An arginine on a strand, close to a glutamate and a tyrosine, marked the binding site on the target, the UPF0235 protein Pla100_00900 from Pirellulaceae. The binder was a 121-residue nanobody, numbered sequentially rather than by an antibody scheme. All structures and binding effects were computed, and experiments would be needed to confirm them.

Target sequence: MSDVSFLSSYGPDAVLKVHATPGAKRESVGGVHDGALRVCVTAPADKGRANEAIIKAIAKSLCLKPRQIELTSGLTSRRKAFRIVDAPSDLSERLSQLLNPKP

Starting nanobody: QVQLVESGGGLVQAGGSLRLSCAASGFLSNVVYWAWYRQAPGKEREWVAAISVKTGTTRYADSVKGRFTISRDNAKNTVYLQMNSLKPEDTAVYYCNVERHTDDWDPEQYWGQGTQVTVSA

This is the structural model for those sequences.
Amino acid sequence: MSDVSFLSSYGPDAVLKVHATPGAKRESVGGVHDGALRVCVTAPADKGRANEAIIKAIAKSLCLKPRQIELTSGLTSRRKAFRIVDAPSDLSERLSQLLNPKP
Amino acid sequence: QVQLVESGGGLVQAGGSLRLSCAASGFLSNVVYWAWYRQAPGKEREWVAAISVKTGTTRYADSVKGRFTISRDNAKNTVYLQMNSLKPEDTAVYYCNVERHTDDWDPEQYWGQGTQVTVSA
């Protein structure tokens, strides 16, 4: 059974570890890098723009509202943590499908 | 280092009210959340309420919704928990928690020493 070590529970919330690549050629969410969810965005490494783009990319990929997602660590680092407020009970399953899509 | 000090606990009859305070001493920056947790004898520590520093949004465990209110005094670096309509099952040690942003995966967590709340039938 898959165990997504970069996703943890925190009361009604979840915390998601992300390895971010700003300024990428294309946006992508998926894969694991250094034990974290790999997220690439085209937005430049400008404090507000890259982080905002990462939140939107995560929200789109996991079918969440962007306002559920708050940066809690790694403001200026590629190694970031995001809190997912009121995380759905199937979040782990959504993440597993993202990492291992079925035909 | 930051020290969190809870106060306002005590003994109260069911249906009563208490107001807990948590004050930070020392330098405190980059706080993302203030929270209250509680731990009853023989149970694991459970989350009670939280307030986001950035948005001011408050959230509560289902067991306390409508009875407890978390609030924050920005000028005093202090958070409060107003506890109304207290029940014997609210009896626990209440802990203040601060989560601080870091420039890596893991935010820093700070905990107070706790304040006892006892609700008698």

The starting design met the target mainly through CDR3, with support from CDR1, CDR2 and the framework. Each mutant was built on the best design so far, the incumbent, and compared with it.

The first mutant combined Y33R in CDR1 with D103N in CDR3. Y33 had hydrogen-bonded to target E70 and rested on target R83, while D103 had hydrogen-bonded to target T76. Under these mutations, predicted affinity rose, and both were kept. N103 retained the T76 bond and added a backbone bond to target S77. R33 lost the E70 bond and placed a like charge beside R83, so N103 seemed the likelier source of the gain, although it was not tested alone.

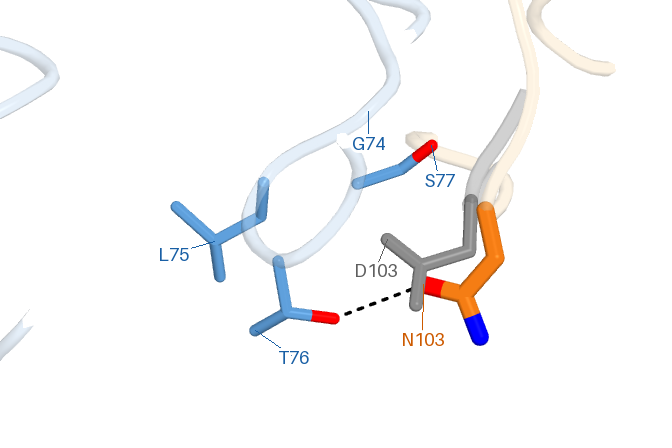
D103N near target G74, L75, T76 and S77, with the old side chain in gray, the new one in orange and target residues in blue. Here and below, any dashes link polar atoms that lie close in one sampled model; the description keeps to bonds found in a majority of the models.

T102V and D104W replaced polar CDR3 residues. Both had hydrogen-bonded to target S73 and G74, and D104 had formed a salt bridge with target R79. With this pair, the binder was predicted to hold the target far less firmly. No reliable pose emerged. Losing polar side chains from a hydrogen-bonded patch was a plausible cause, but their effects could not be separated.

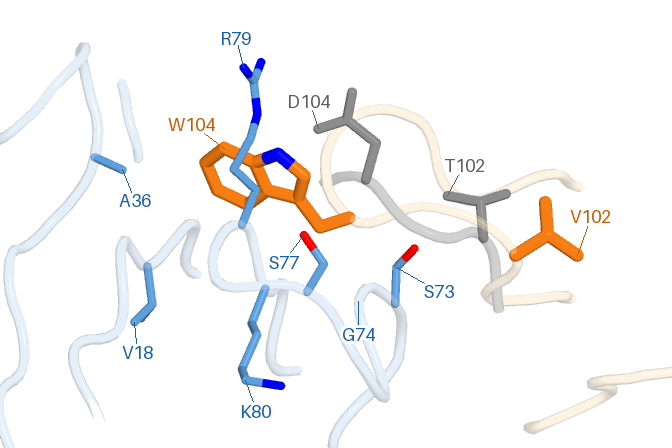
D104W and T102V laid onto the earlier pose, near target S73, G74, S77 and R79.

P107L changed a CDR3 proline that had lain against target S73. In silico, affinity improved, and the mutant became the incumbent. The pose shifted: L107 contacted target Y10 and V15 and made a backbone hydrogen bond to Y10. Binder Y37 reached target G11 and binder E99 reached Y10, while some contacts, including the T102 backbone bond to S73, disappeared. Leucine offers a larger nonpolar side chain and a backbone NH that proline lacks, either of which may have favored the shift.

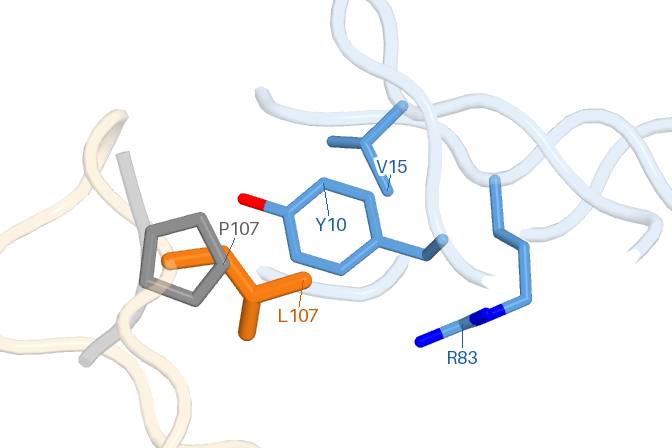
P107L near target Y10, V15 and R83, with the old binder laid onto the new pose.

Q109F altered a CDR3 glutamine resting on target Y10. Modeling suggested a large loss of affinity, and the mutation was dropped. The complex could not be placed with confidence. A rigid ring may have fitted poorly where a flexible polar chain had sufficed.

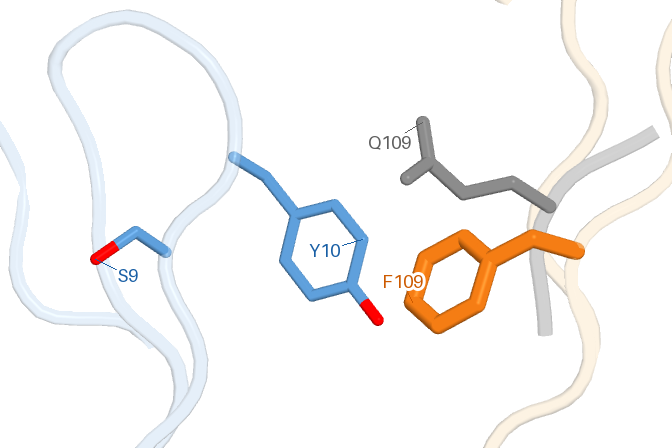
Q109F beside target S9 and Y10.

E99Y replaced the CDR3 glutamate that touched target Y10 and formed a salt bridge with target R83. This mutant was predicted to bind more loosely and was set aside. In a different pose, Y99 hydrogen-bonded to target E70 and R83 and contacted V85. Its bulk may have forced a rearrangement that these contacts did not repay.

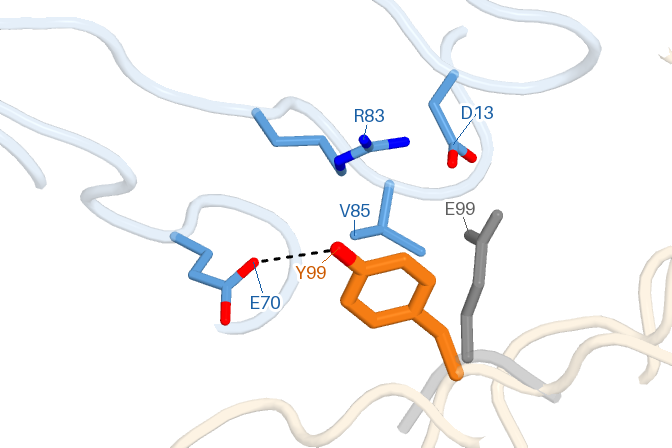
E99Y near target D13, E70, R83 and V85, with the old binder laid onto the new pose.

V32A in CDR1 was paired with D106E in CDR3. V32 had grazed target T72 and R83, and D106 had formed a salt bridge with target K17. Under these mutations, computed affinity fell sharply, and neither was kept. A32 made no stable contact. E106 preserved the bridge, but binder H101 lost its bond to T72 and binder D104 its contact with target G74. The longer acid may have displaced the loop, though the alanine could also have contributed.

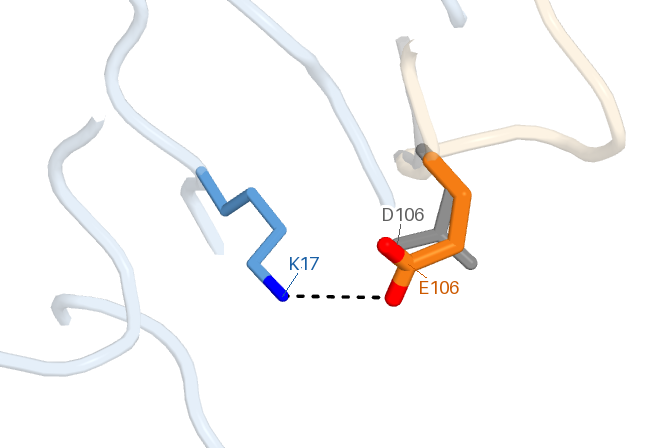
D106E beside target K17.

R59M in CDR2 came with D104T. R59 had formed salt bridges with target D13 and D86, while D104 had hydrogen-bonded to target S73 and S77 and touched G74 and R79. With both changes, the modeled hold on the target was much weaker, and the incumbent stood. No dependable pose was found. Each mutation removed a charge that complemented the nearby target surface, so either could have been responsible.

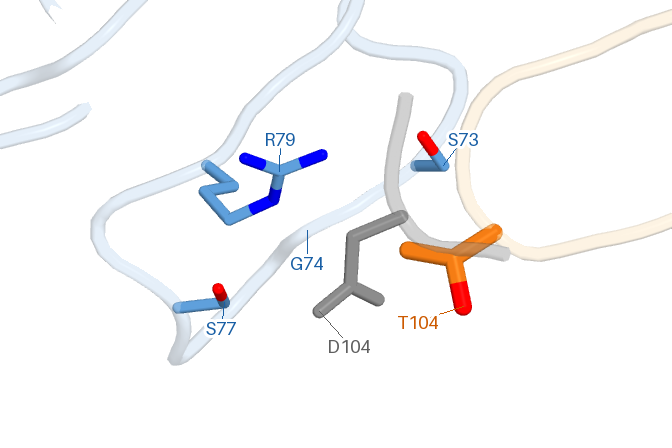
D104T near target S73, G74, S77 and R79.

D104Y changed that same aspartate alone, with its bonds to target S73 and S77. In silico, affinity declined relative to the incumbent. Y104 kept the backbone bond to S73 but merely lay against S77, and it lost contact with target G74 and R79. A small acid appeared to suit this polar spot better than an aromatic ring.

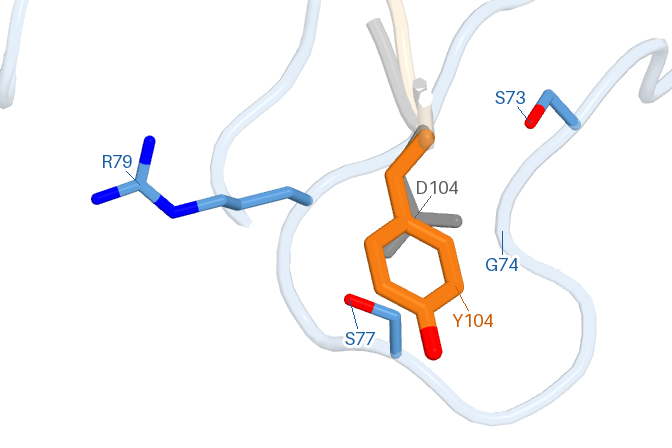
D104Y near target S73, G74, S77 and R79.

R33Y restored the original CDR1 tyrosine, alongside T55S in CDR2. R33 had pressed against the like-charged target R83, and T55 had made no lasting contact. Modeling suggested that the binder gained affinity, and both mutations were carried forward. Y33 regained the hydrogen bond to target E70, while S55 stayed clear of the target. Binder R59 moved close to target V85 and R83, and L107 left target V15. The restored bond and relief of repulsion at position 33 were the likeliest explanation, though neither mutation was isolated.

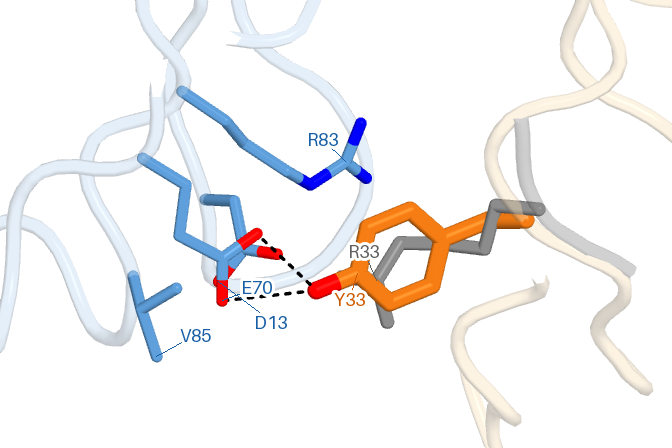
R33Y near target D13, E70, R83 and V85.

R59N replaced only the arginine that bridged target D13 and D86 and lay near V85 and R83. The mutant was predicted to bind far more loosely and was discarded. Its pose could not be established. A short, neutral asparagine could form neither salt bridge, which suggested that the acidic pair mattered more than any repulsion from R83.

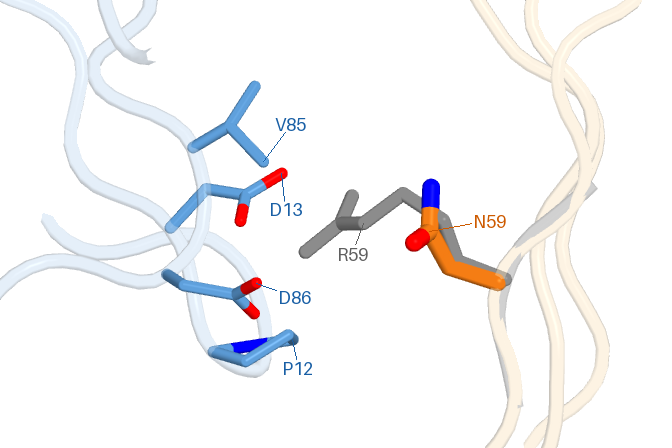
R59N laid onto the earlier pose, near target P12, D13, V85 and D86.

K54I in CDR2 was combined with E99Q and T102I in CDR3. K54 had brushed target L71, E99 had touched target Y10 and bridged to R83, and T102 no longer made steady contact. Under these mutations, predicted affinity moved upward, giving a new incumbent. I54 settled against target E70, and binder S52 gained a hydrogen bond to it. Q99 kept Y10 and hydrogen-bonded to R83, while I102 stayed off the target. Binder W47 lost target G11, and L107 lost its bond to Y10. A closer fit around E70 may have helped, but the credit could not be divided.

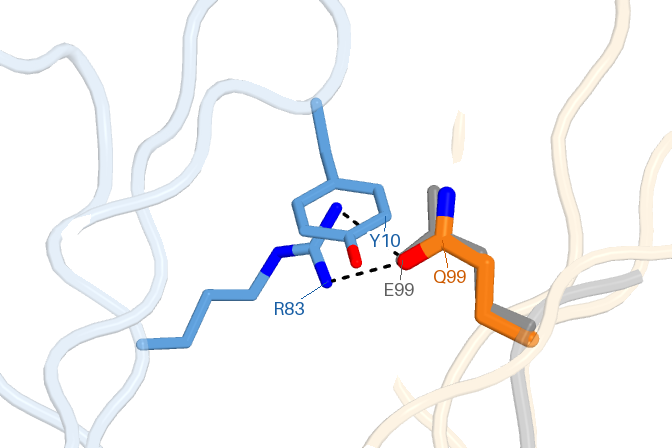
E99Q beside target Y10 and R83.

Y33F was tested with S55D. Y33 had bonded to target E70 and rested on R83, and S55 had only skimmed E70. With this pair, the binder was expected to hold the target much less firmly, and both were rejected. No credible pose remained. Phenylalanine lacked the bonding hydroxyl and aspartate brought a negative charge near E70, so both were plausible causes.

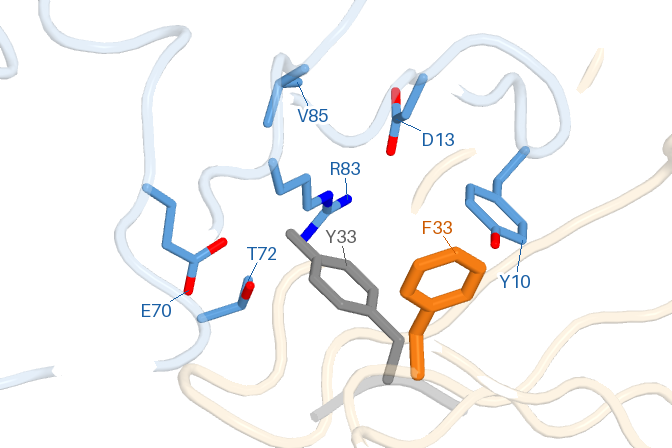
Y33F near target Y10, D13, E70, T72, R83 and V85.

Q109E made an acid of the glutamine lying on target Y10. In silico, affinity was on par with the incumbent, which was retained. E109 kept that contact, and binder L107 regained target V15. Together with Q109F, this suggested that shape mattered more than charge here.

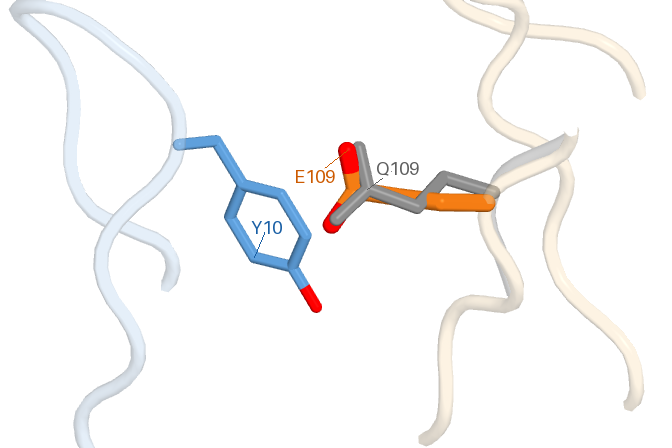
Q109E beside target Y10.

Q99E and N103E added acids to CDR3. Q99 had touched target Y10 and bonded to R83, and the N103 backbone had bonded to target S73. Modeling suggested a loss of affinity, and neither was adopted. E99 restored the R83 salt bridge and binder D104 bridged to target R79, but E103 lost contact. D104 also lost its bond to target S77, and binder W105 its bond to target V18. The new bridges apparently did not offset a loosened loop.

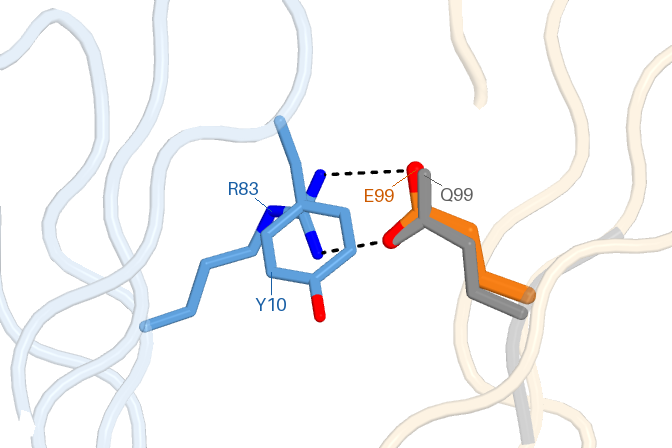
Q99E beside target Y10 and R83.

Y33H, Q99H and L107G were made together. Y33 had engaged target E70 and R83, Q99 target Y10 and R83, and L107 target Y10. The mutant was predicted to bind about as tightly as the incumbent, which stayed in place. Both histidines hydrogen-bonded to R83, and H99 also bonded to Y10. These bonds may have compensated for the lost E70 bond and for G107, which scarcely reached Y10.

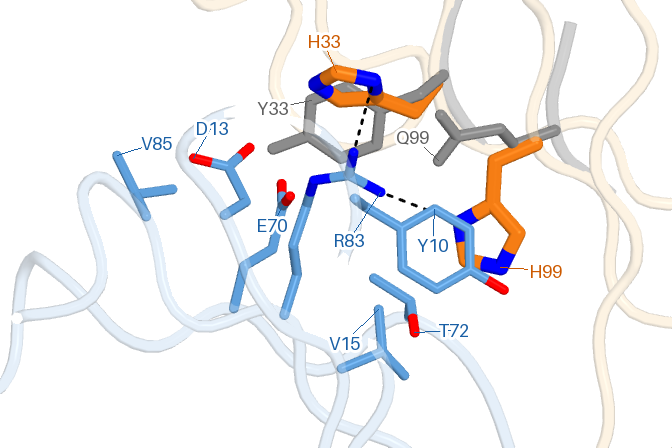
Q99H and Y33H near target Y10, D13, V15, E70, T72, R83 and V85.

Q99M, H101S and D106E all fell in CDR3. Q99 had engaged target Y10 and R83, H101 target T72 and S73, and D106 target K17. Under these mutations, computed affinity dropped steeply, and none was kept. M99 lost the R83 bond, S101 bonded to S73 but left T72, and E106 kept its bridge. Despite some new contacts elsewhere, binder W105 lost its bonds to the backbone of target V18 and K80, and L107 left Y10. The damage appeared to be spread along the loop and could not be assigned to one mutation.

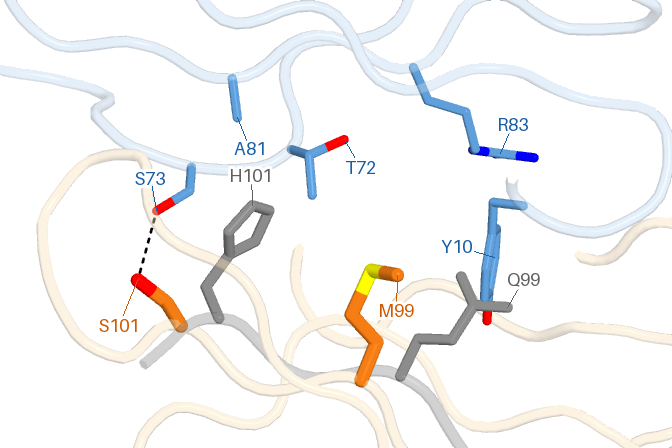
H101S and Q99M near target Y10, T72, S73, A81 and R83.

V32Q changed the CDR1 valine resting on target T72. With it, the modeled binder held the target less firmly, and the incumbent remained. Q32 still touched T72 and binder L107 regained its bond to target Y10, but binder S52 lost its bond to target E70. The longer polar chain may have disturbed neighboring CDR2, although the contacts left this uncertain.

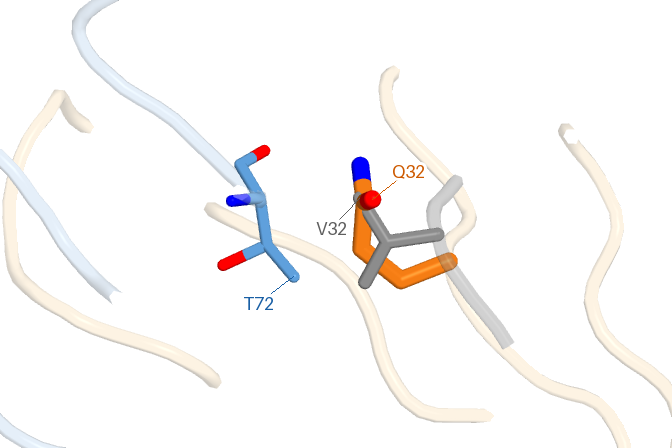
V32Q beside target T72.

The best design overall was the incumbent established by K54I, E99Q and T102I, which also carried T55S, D103N and P107L. Its interface was modeled with confidence, and its predicted binding was far better than that of the starting nanobody.

Final nanobody: QVQLVESGGGLVQAGGSLRLSCAASGFLSNVVYWAWYRQAPGKEREWVAAISVISGTTRYADSVKGRFTISRDNAKNTVYLQMNSLKPEDTAVYYCNVQRHINDWDLEQYWGQGTQVTVSA

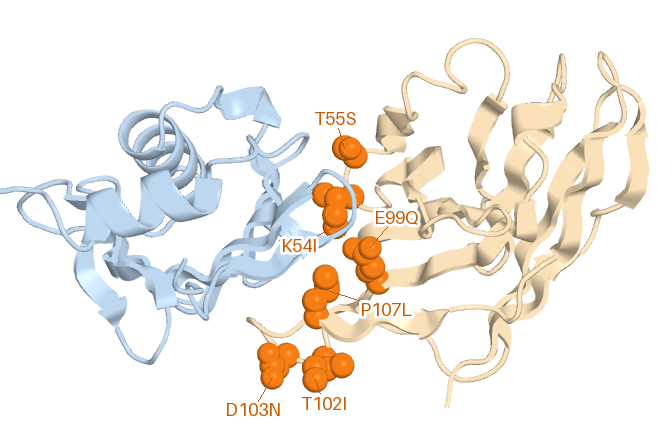
The final complex, with the target in pale blue, the binder in pale orange and side chains that differ from the start as orange spheres.

The predictions favored a binder with arginine at 59 for target D13 and D86, a small acid at 104 beside target S77 and R79, and aspartate at 106 for target K17. Binder W105, which was never varied, lay among target K17, H19, A36, R79 and K80 and bonded to the target backbone. Around target E70 and R83, the favored side chains were hydrogen bonders, tyrosine at 33 and glutamine at 99, with histidines tolerated in one combination and S52 and I54 supporting E70. Target T72 was well served by binder V32 and H101, and target Y10 by leucine at 107 and glutamine or glutamate at 109.

The predictions argued against removing the charge at 59 and against large aromatic rings at 99, 104 or 109. On the weaker evidence of combined mutations, they also disfavored arginine or phenylalanine at 33, acids at 55 or 103, and a longer acid at 106.